# Design review: a minibinder for a Frankia ATP-binding protein

The starting design is a 64-residue minibinder aimed at an ATP-binding protein from Frankia, of which the sequence here may be one domain.

Target: MHAPRQTGKTTALRALARDLTAQGRYAGLHFSCEVGESAGDDYGAAGRDILAQIRFNVDDHLPAELHPPAWPVESEGSLLQGALRAWAQACPRPLVLFFDEIDALRGLSLVNVLRQLRAGFPERASGDFPLALHHTRRHPPRPTRSRRDQDLASVQAEPAPIGSQAARRLSRPSPA

Starting design: MSSSLQDVVVFPKGSGRLYIVAIVDADEELIEELVSDDSVTVKVVSAEEIRQAVLDALERLENQ

Folding the sequences together gives this model.
Amino acid sequence: MHAPRQTGKTTALRALARDLTAQGRYAGLHFSCEVGESAGDDYGAAGRDILAQIRFNVDDHLPAELHPPAWPVESEGSLLQGALRAWAQACPRPLVLFFDEIDALRGLSLVNVLRQLRAGFPERASGDFPLALHHTRRHPPRPTRSRRDQDLASVQAEPAPIGSQAARRLSRPSPA
Amino acid sequence: MSSSLQDVVVFPKGSGRLYIVAIVDADEELIEELVSDDSVTVKVVSAEEIRQAVLDALERLENQ
């Protein structure tokens, strides 16, 4: 609530994760992926940074019976996927994980992490990933926020994103 | 603001044991790529809508 607009979204997600856990049906956890920004294109390091952040938040917010097991040994392209699968299998409740600020990841790390997260769902035959992901080498992840706060630069120019015909289903109510 | 970016909540399909909600400020190009990906569900929401959107998605996925 005192920081930029992320305050409303982040606050809502943290409260929801806490409530989901307190209600007893899920294990909910919120954490920021911003820690992976410094890894640049090294998606193995980004995945390790995210897993470390997950562990810190687990220690702070989940009761012990919901904690993940030791992370399994996996290749860097499967590190996050394997860890989340192992946790989901071991946890007595379904997991609901909120990966906040995932757009802080850069380059190949953003692409690879998103790909690993998609693989954690019912596997499509043989675990294929959508071809669109191979072409989502975005322009730099959020140029204006590249390091975190260094900009407010051109806040977004999208007031009426929809006006441009193809906003798809985008619309910013104006948290900003 | 990061003007070309918009708040986007990605609701990946869940499997009953693991539900992932990725939150990304995405520009129109990234959203187009995510929307074309059948393996995920994309919902664009405000901070006020995000809680209910997640609860609705969980309920729908639990009923599959």
């Amino acid at each position: 609530m005192h920081a930029p607009r992320q305050t409303g979204k982040t606050t809502a997600l943290r409260a929801l994760a806490r409530d989901l856990t307190a209600q007893g049906r899920y294990a909910g956890l919120h954490f920021s992926c911003e820690v992976g920004e410094s890894a640049g294109d090294d998606y193995g390091a980004a995945g390790r940074d995210i897993l470390a952040q997950i562990r810190f938040n687990v220690d702070d917010h989940l009761p012990a019976e919901l904690h993940p097991p030791a992370w399994p040994v996996e290749s860097e392209g499967s590190l996050l996927q394997g860890a989340l699968r192992a946790w989901a299998q071991a946890c007595p409740r379904p997991l609901v994980l909120f990966f906040d600020e995932i757009d802080a990841l850069r380059g190949l790390s953003l692409v690879n992490v998103l790909r690993q997260l998609r693989a954690g769902f019912p596997e499509r035959a043989s675990g294929d990933f959508p071809l669109a992901l191979h072409h989502t080498r975005r322009h730099p992840p959020r140029p204006t926020r590249s390091r975190r706060d260094q900009d407010l630069a051109s806040v977004q120019a999208e007031p009426a994103p929809i006006g441009s015909q193809a906003a798809r289903r985008l619309s910013r109510p104006s948290p900003a | 603001m990061s003007s070309s970016l918009q708040d986007v909540v990605v609701f990946p399909k869940g499997s009953g044991r693991l539900y992932i909600v990725a939150i990304v400020d995405a520009d129109e190009e990234l959203i187009e790529e995510l929307v074309s990906d059948d393996s995920v569900t994309v919902k664009v929401v405000s901070a006020e809508e995000i809680r209910q959107a997640v609860l609705d998605a969980l309920e729908r996925l639990e009923n599959q």

The binder's second strand pairs with the target strand running from Leu95 to Asp100. Its helix lies against the target helix bearing Lys9, Leu13 and Leu16. All structures and binding outcomes here are computed, not measured.

Edited residues belong to the binder, and their contact partners to the target. Each variant is built on the incumbent, the best design so far.

## 1. Valine 21 to arginine

Val21 makes backbone hydrogen bonds with Leu97 and Phe99 and rests against Phe98. The predicted call is that the edit greatly reduces binding. No reliable placement emerges, probably because a long, charged side chain suits this hydrophobic seam poorly.

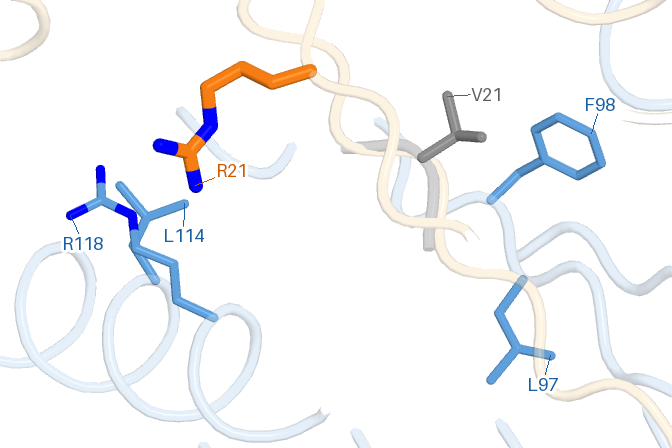
Valine 21 to arginine, overlaid on the earlier pose near Leu97 and Phe98, with the old side chain gray, the new one orange and target residues blue. Only one of the repeated predictions is pictured each time, with dashes for its possible hydrogen bonds; the discussion ignores those that don't recur across predictions.

## 2. Isoleucine 23 to valine

Ile23 touches Lys9, Leu13, Phe98 and Asp100, and its backbone bonds to Phe99 and Ile102. By the model's reckoning, the variant is a stronger binder, and it becomes the incumbent. Val23 keeps Phe99 and Asp100, while the binder resettles and its Phe11 reaches target Leu117. The shorter side chain may allow better seating.

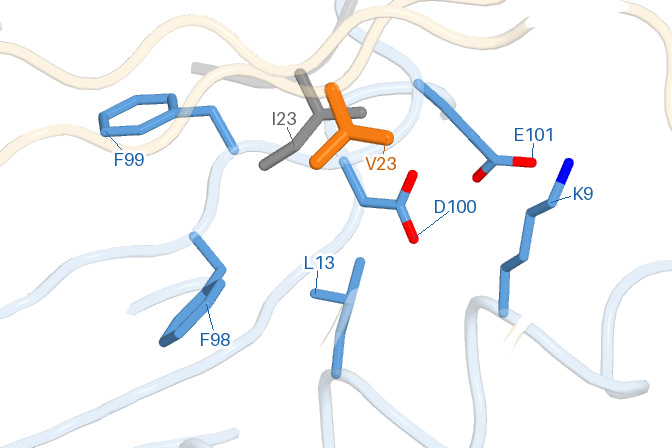
Isoleucine 23 to valine, with Lys9, Leu13, Phe99 and Asp100.

## 3. Leucine 18 to valine

Leu18 nestles among Leu84, Leu95, Leu97 and Phe121. The edit appears highly detrimental to predicted binding. The binder docks differently, and Val18 retains only Leu95 and Phe121. Valine seems too short to fill this hydrophobic pocket.

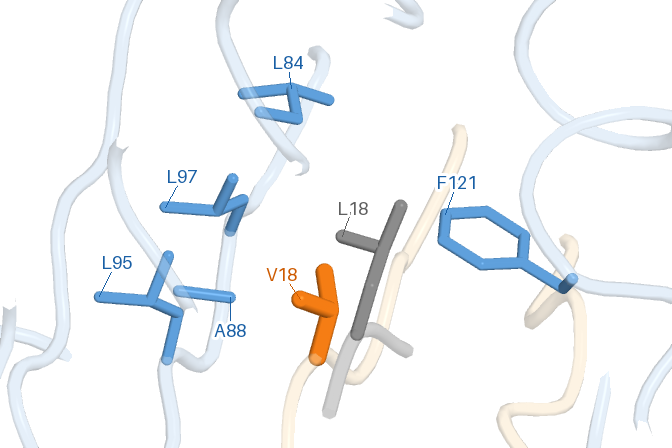
Leucine 18 to valine near Leu84, Leu95, Leu97 and Phe121, with the old binder overlaid on the new pose.

## 4. Serine 36 to tyrosine

Ser36, in the binder's loop, grazes Arg118. The change hurts predicted binding. Tyr36 finds no lasting partner, and binder Phe11 and Lys13 lose their hold around target Leu117. The bulky ring may disturb the loop, though the contacts do not show how.

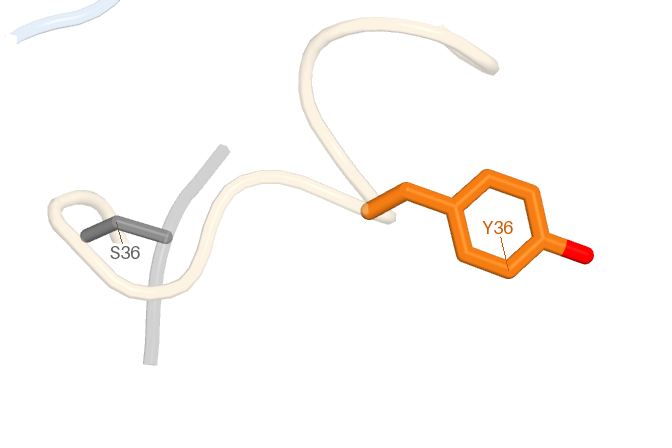
Serine 36 to tyrosine, with the old binder overlaid on the new pose and no target residue near enough to draw.

## 5. Arginine 17 to glutamate

Arg17 hydrogen-bonds to the backbone of Ala88 and Cys91, and its own backbone pairs with Leu95. The prediction is sharply reduced binding. Glu17 keeps only the Leu95 pairing. Arginine can donate hydrogen bonds to backbone carbonyls and glutamate cannot, which likely explains the loss.

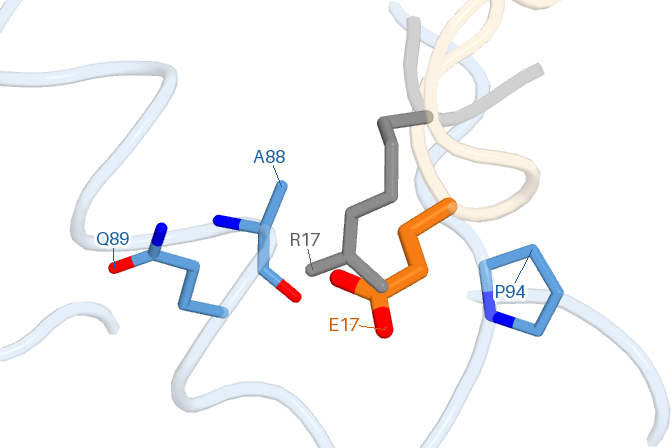
Arginine 17 to glutamate near Ala88, Gln89 and Pro94, with the old binder overlaid on the new pose.

## 6. Glutamate 33 to glutamine and glutamate 62 to glycine

Glu33 touches Leu114 and bonds through its backbone to Arg118, while Glu62 hydrogen-bonds to Tyr26. The model rates this variant a weaker binder than the incumbent. In a different docking arrangement, Gln33 bonds to His135 and Gly62 has no stable contact. Glycine removes a polar anchor and may loosen the helix end, but either edit could be responsible.

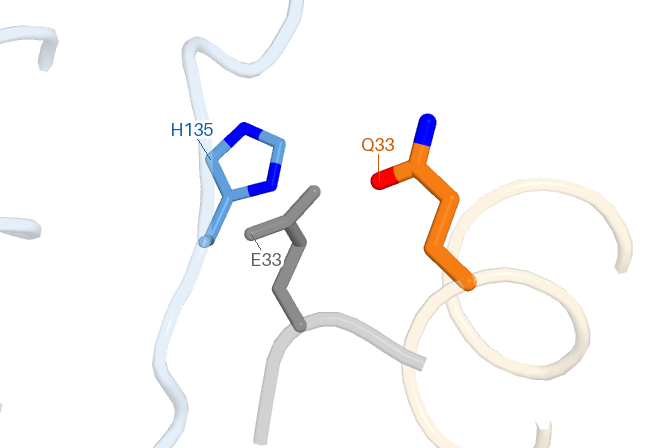
Glutamate 33 to glutamine beside His135, with the old binder overlaid on the new pose.

## 7. Glutamate 28 to phenylalanine and aspartate 37 to glutamate

Neither loop residue has a consistent target contact. Together, the edits appear highly beneficial to predicted binding, and both enter the incumbent. Phe28 lies against Asp103, Leu110 and Leu114, while Glu37 stays unengaged. Covering those leucines with an aromatic ring is a plausible explanation, although neither edit is tested alone.

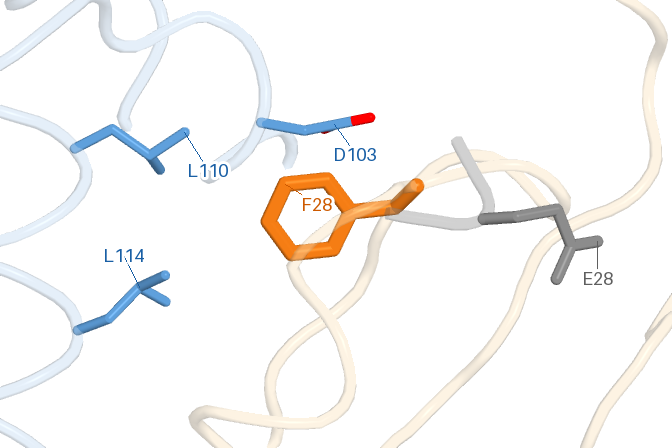
Glutamate 28 to phenylalanine, with Asp103, Leu110 and Leu114.

## 8. Valine 35 to arginine and isoleucine 50 to methionine

Val35 has no regular partner, and Ile50, in the helix, meets Lys9 and Leu13. The pair badly hurts predicted binding. Met50 keeps both contacts and Arg35 gains none, but the binder moves, parting its Lys13 from target Ala119 and Phe121 and its Leu18 from Leu84. This variant alone cannot separate the edits.

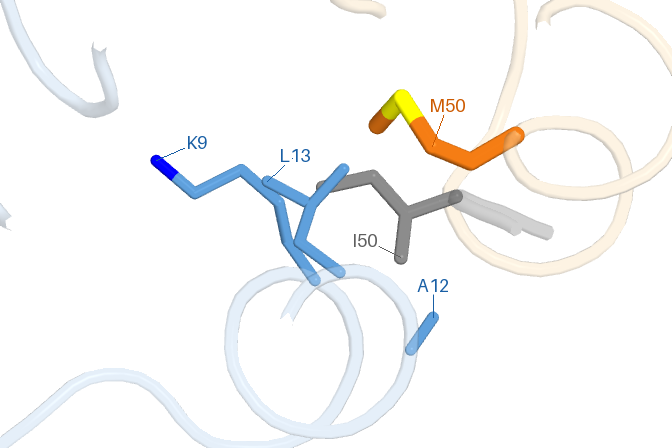
Isoleucine 50 to methionine, with Lys9, Ala12 and Leu13.

## 9. Leucine 18 to glutamate and leucine 34 to alanine

Leu18 fills the pocket of Leu84, Leu95, Leu97 and Phe121, and Leu34 touches Leu114. Binding is predicted to fall steeply, and the model cannot place the binder with confidence. Burying a charge in that pocket is probably costly, though trimming Leu34 may contribute.

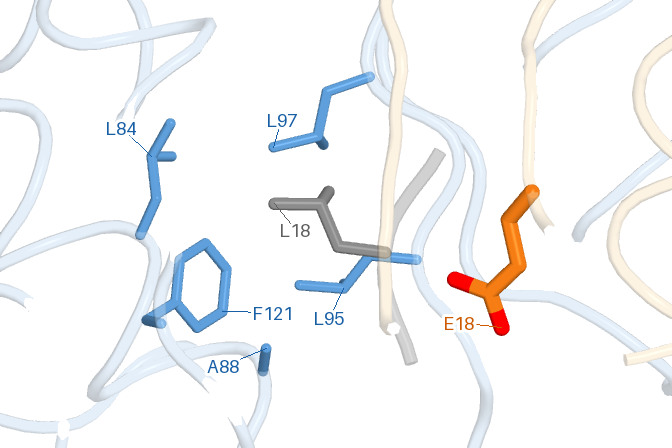
Leucine 18 to glutamate, overlaid on the earlier pose among Leu84, Leu95, Leu97 and Phe121.

## 10. Isoleucine 50 to methionine

Ile50 sits against Lys9 and Leu13. As modelled, the variant is about as good a binder as the incumbent, which stays. Flexible, hydrophobic Met50 reaches the same partners. This points to Arg35, alone or in combination, as the trouble in variant 8.

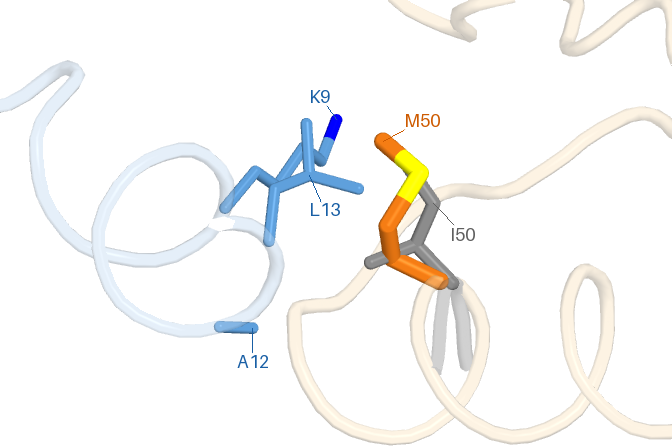
Isoleucine 50 to methionine beside Lys9, Ala12 and Leu13.

## 11. Glutamate 33 to alanine

Glu33 leans on Leu114. The edit appears inconsequential for predicted binding and is not kept. Ala33 still reaches Leu114 despite some movement of the binder, suggesting that the carboxylate adds little.

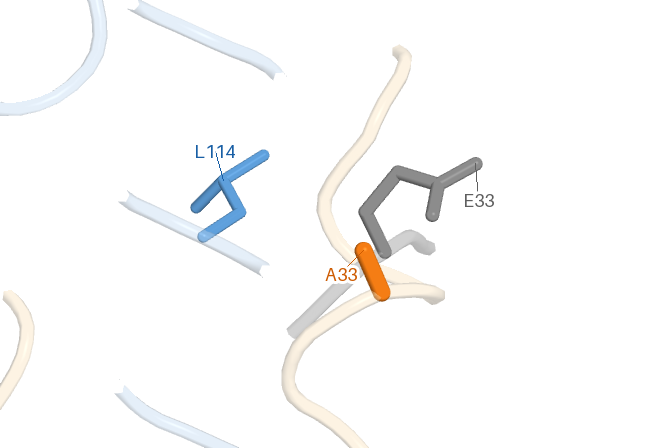
Glutamate 33 to alanine beside Leu114.

## 12. Valine 23 to threonine and leucine 34 to glutamate

Val23 now touches Lys9, Leu13 and Asp100, with backbone bonds to Phe99 and Glu101, and Leu34 meets Leu114. The change greatly hurts computed binding. Thr23 hydrogen-bonds to Asp100 but leaves Lys9 and Leu13, while Glu34 loses Leu114. Both edits make a hydrophobic position polar, and the new bonds apparently cannot compensate.

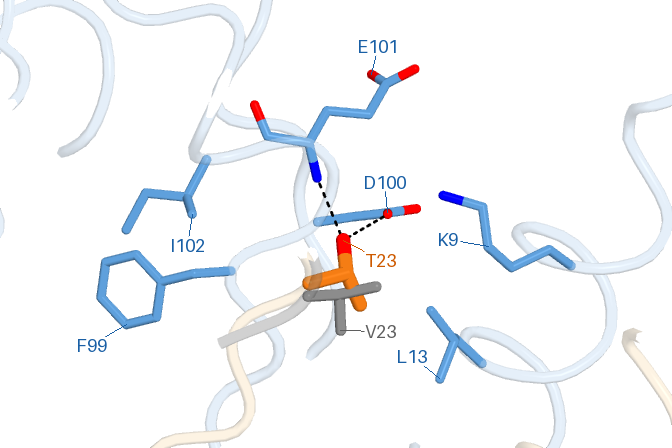
Valine 23 to threonine near Lys9, Leu13 and Asp100, with the old binder overlaid on the new pose.

## 13. Glutamine 6 to methionine and alanine 22 to aspartate

Gln6 contacts Lys9, and Ala22 just brushes Phe99. The predicted call is much weaker binding, with no dependable docking. Aspartate is a poor strand former and would put charge beside Phe99, so it is the likelier culprit, but its effect is not isolated.

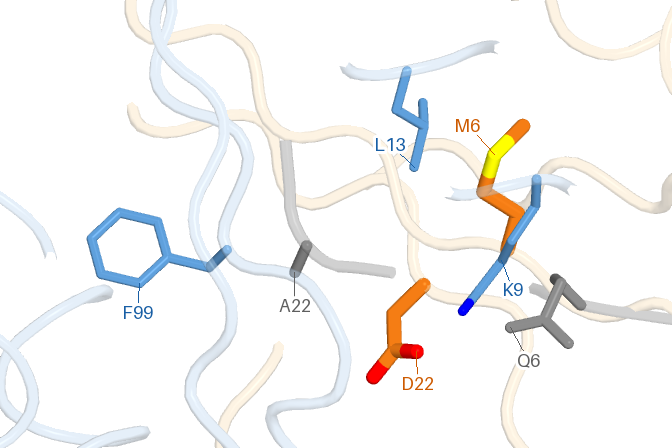
Glutamine 6 to methionine and alanine 22 to aspartate, overlaid on the earlier pose near Lys9, Leu13 and Phe99.

## 14. Isoleucine 50 to phenylalanine

Ile50 spans Lys9 and Leu13. By the model's reckoning, this variant binds more weakly than the incumbent. Phe50 keeps Leu13 but loses Lys9. Since methionine is tolerated, the rigid ring is probably the wrong shape for the space between the helices.

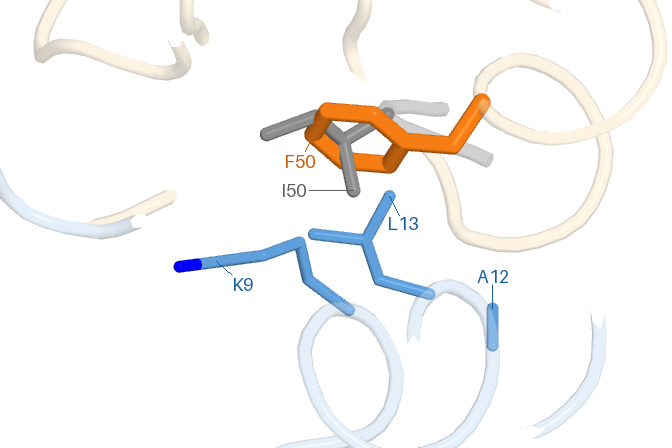
Isoleucine 50 to phenylalanine, with Lys9, Ala12 and Leu13.

## 15. Lysine 13 to glutamate

Lys13 hydrogen-bonds to the backbone of Leu117 and Ala119 and lies along Phe121. The edit appears detrimental to predicted binding. Glu13 instead forms a salt bridge with Arg85 and bonds to the Gly120 backbone, while binder Leu18 loses Phe121. The salt bridge seems a poor trade for lysine's fit at this helix end.

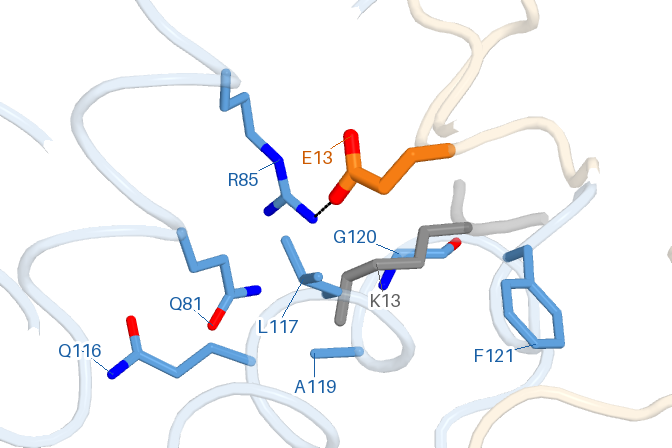
Lysine 13 to glutamate, with Arg85, Leu117, Ala119, Gly120 and Phe121.

## 16. Tyrosine 19 to leucine

Tyr19 covers Tyr26 and Val96, and its backbone pairs with Leu95 and Leu97. The change severely hurts predicted binding. Leu19 preserves the pairing and Val96 but loses Tyr26. Binder Leu58 picks up that ring, apparently without replacing what the aromatic side chain provides.

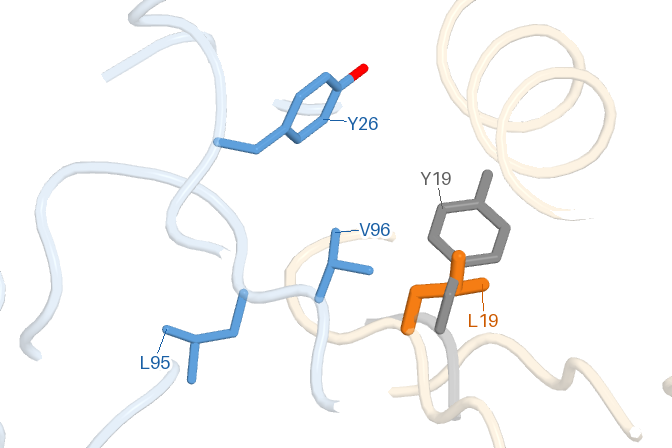
Tyrosine 19 to leucine, with Tyr26, Leu95 and Val96.

## 17. Lysine 13 to tryptophan and glutamate 37 to tryptophan

Lys13 engages Leu117, Ala119 and Phe121, whereas Glu37 has no settled partner. The model predicts reduced binding. Trp13 spreads across Gln81, Leu84, Arg85, Leu117 and Gly120, and Trp37 remains unengaged. Meanwhile binder Leu18 loses Phe121 and Phe28 loses Leu114. The added bulk may displace better contacts, though the blame cannot be divided.

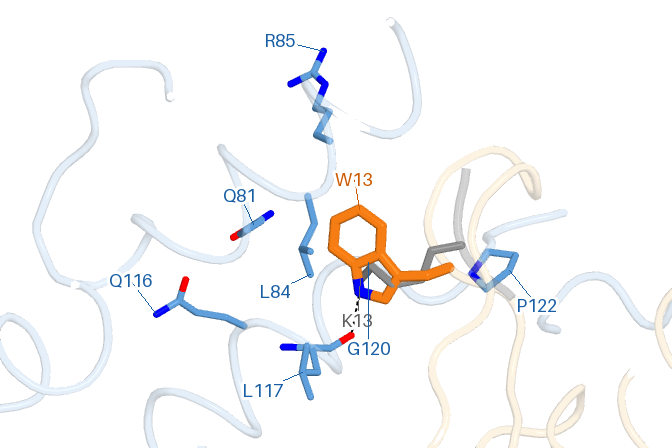
Lysine 13 to tryptophan near Leu84, Arg85, Leu117 and Gly120, with the old binder overlaid on the new pose.

## The final design and what the target wants

The best design is variant 7, carrying isoleucine 23 to valine, glutamate 28 to phenylalanine and aspartate 37 to glutamate. Its interface is confidently modelled, and its predicted binding is far better than that of the start.

Final design: MSSSLQDVVVFPKGSGRLYIVAVVDADFELIEELVSEDSVTVKVVSAEEIRQAVLDALERLENQ

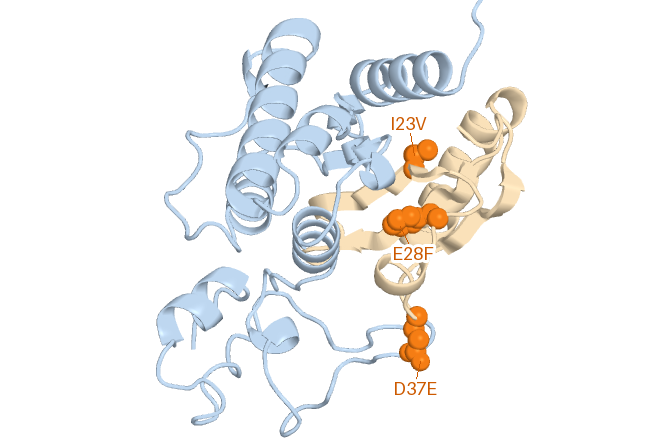
The final complex, with the target pale blue, the binder pale orange and side chains that differ from the start as orange spheres.

The predictions favor a binder strand paired along target Leu95 to Phe99, with well-fitted side chains: Leu18 in the hydrophobic pocket, aromatic Tyr19 against Tyr26, and compact valines at 21 and 23. They also favor hydrogen-bond donors at binder Lys13 and Arg17, facing the target backbone.

In the binder's loop, the preferred design covers target Leu110 and Leu114 with hydrophobic residues, including Phe28 and Leu34, while position 33 tolerates alanine. In its helix, position 50 accepts isoleucine or methionine against target Lys9 and Leu13.

The predictions argue against charge at binder position 21, shortening Leu18, glutamate at 13 or 17, leucine at 19, and rings at 36 or 50. From combined edits, they more tentatively discourage charge at 18, 22, 34 and 35. New contacts tend not to pay when established ones are lost.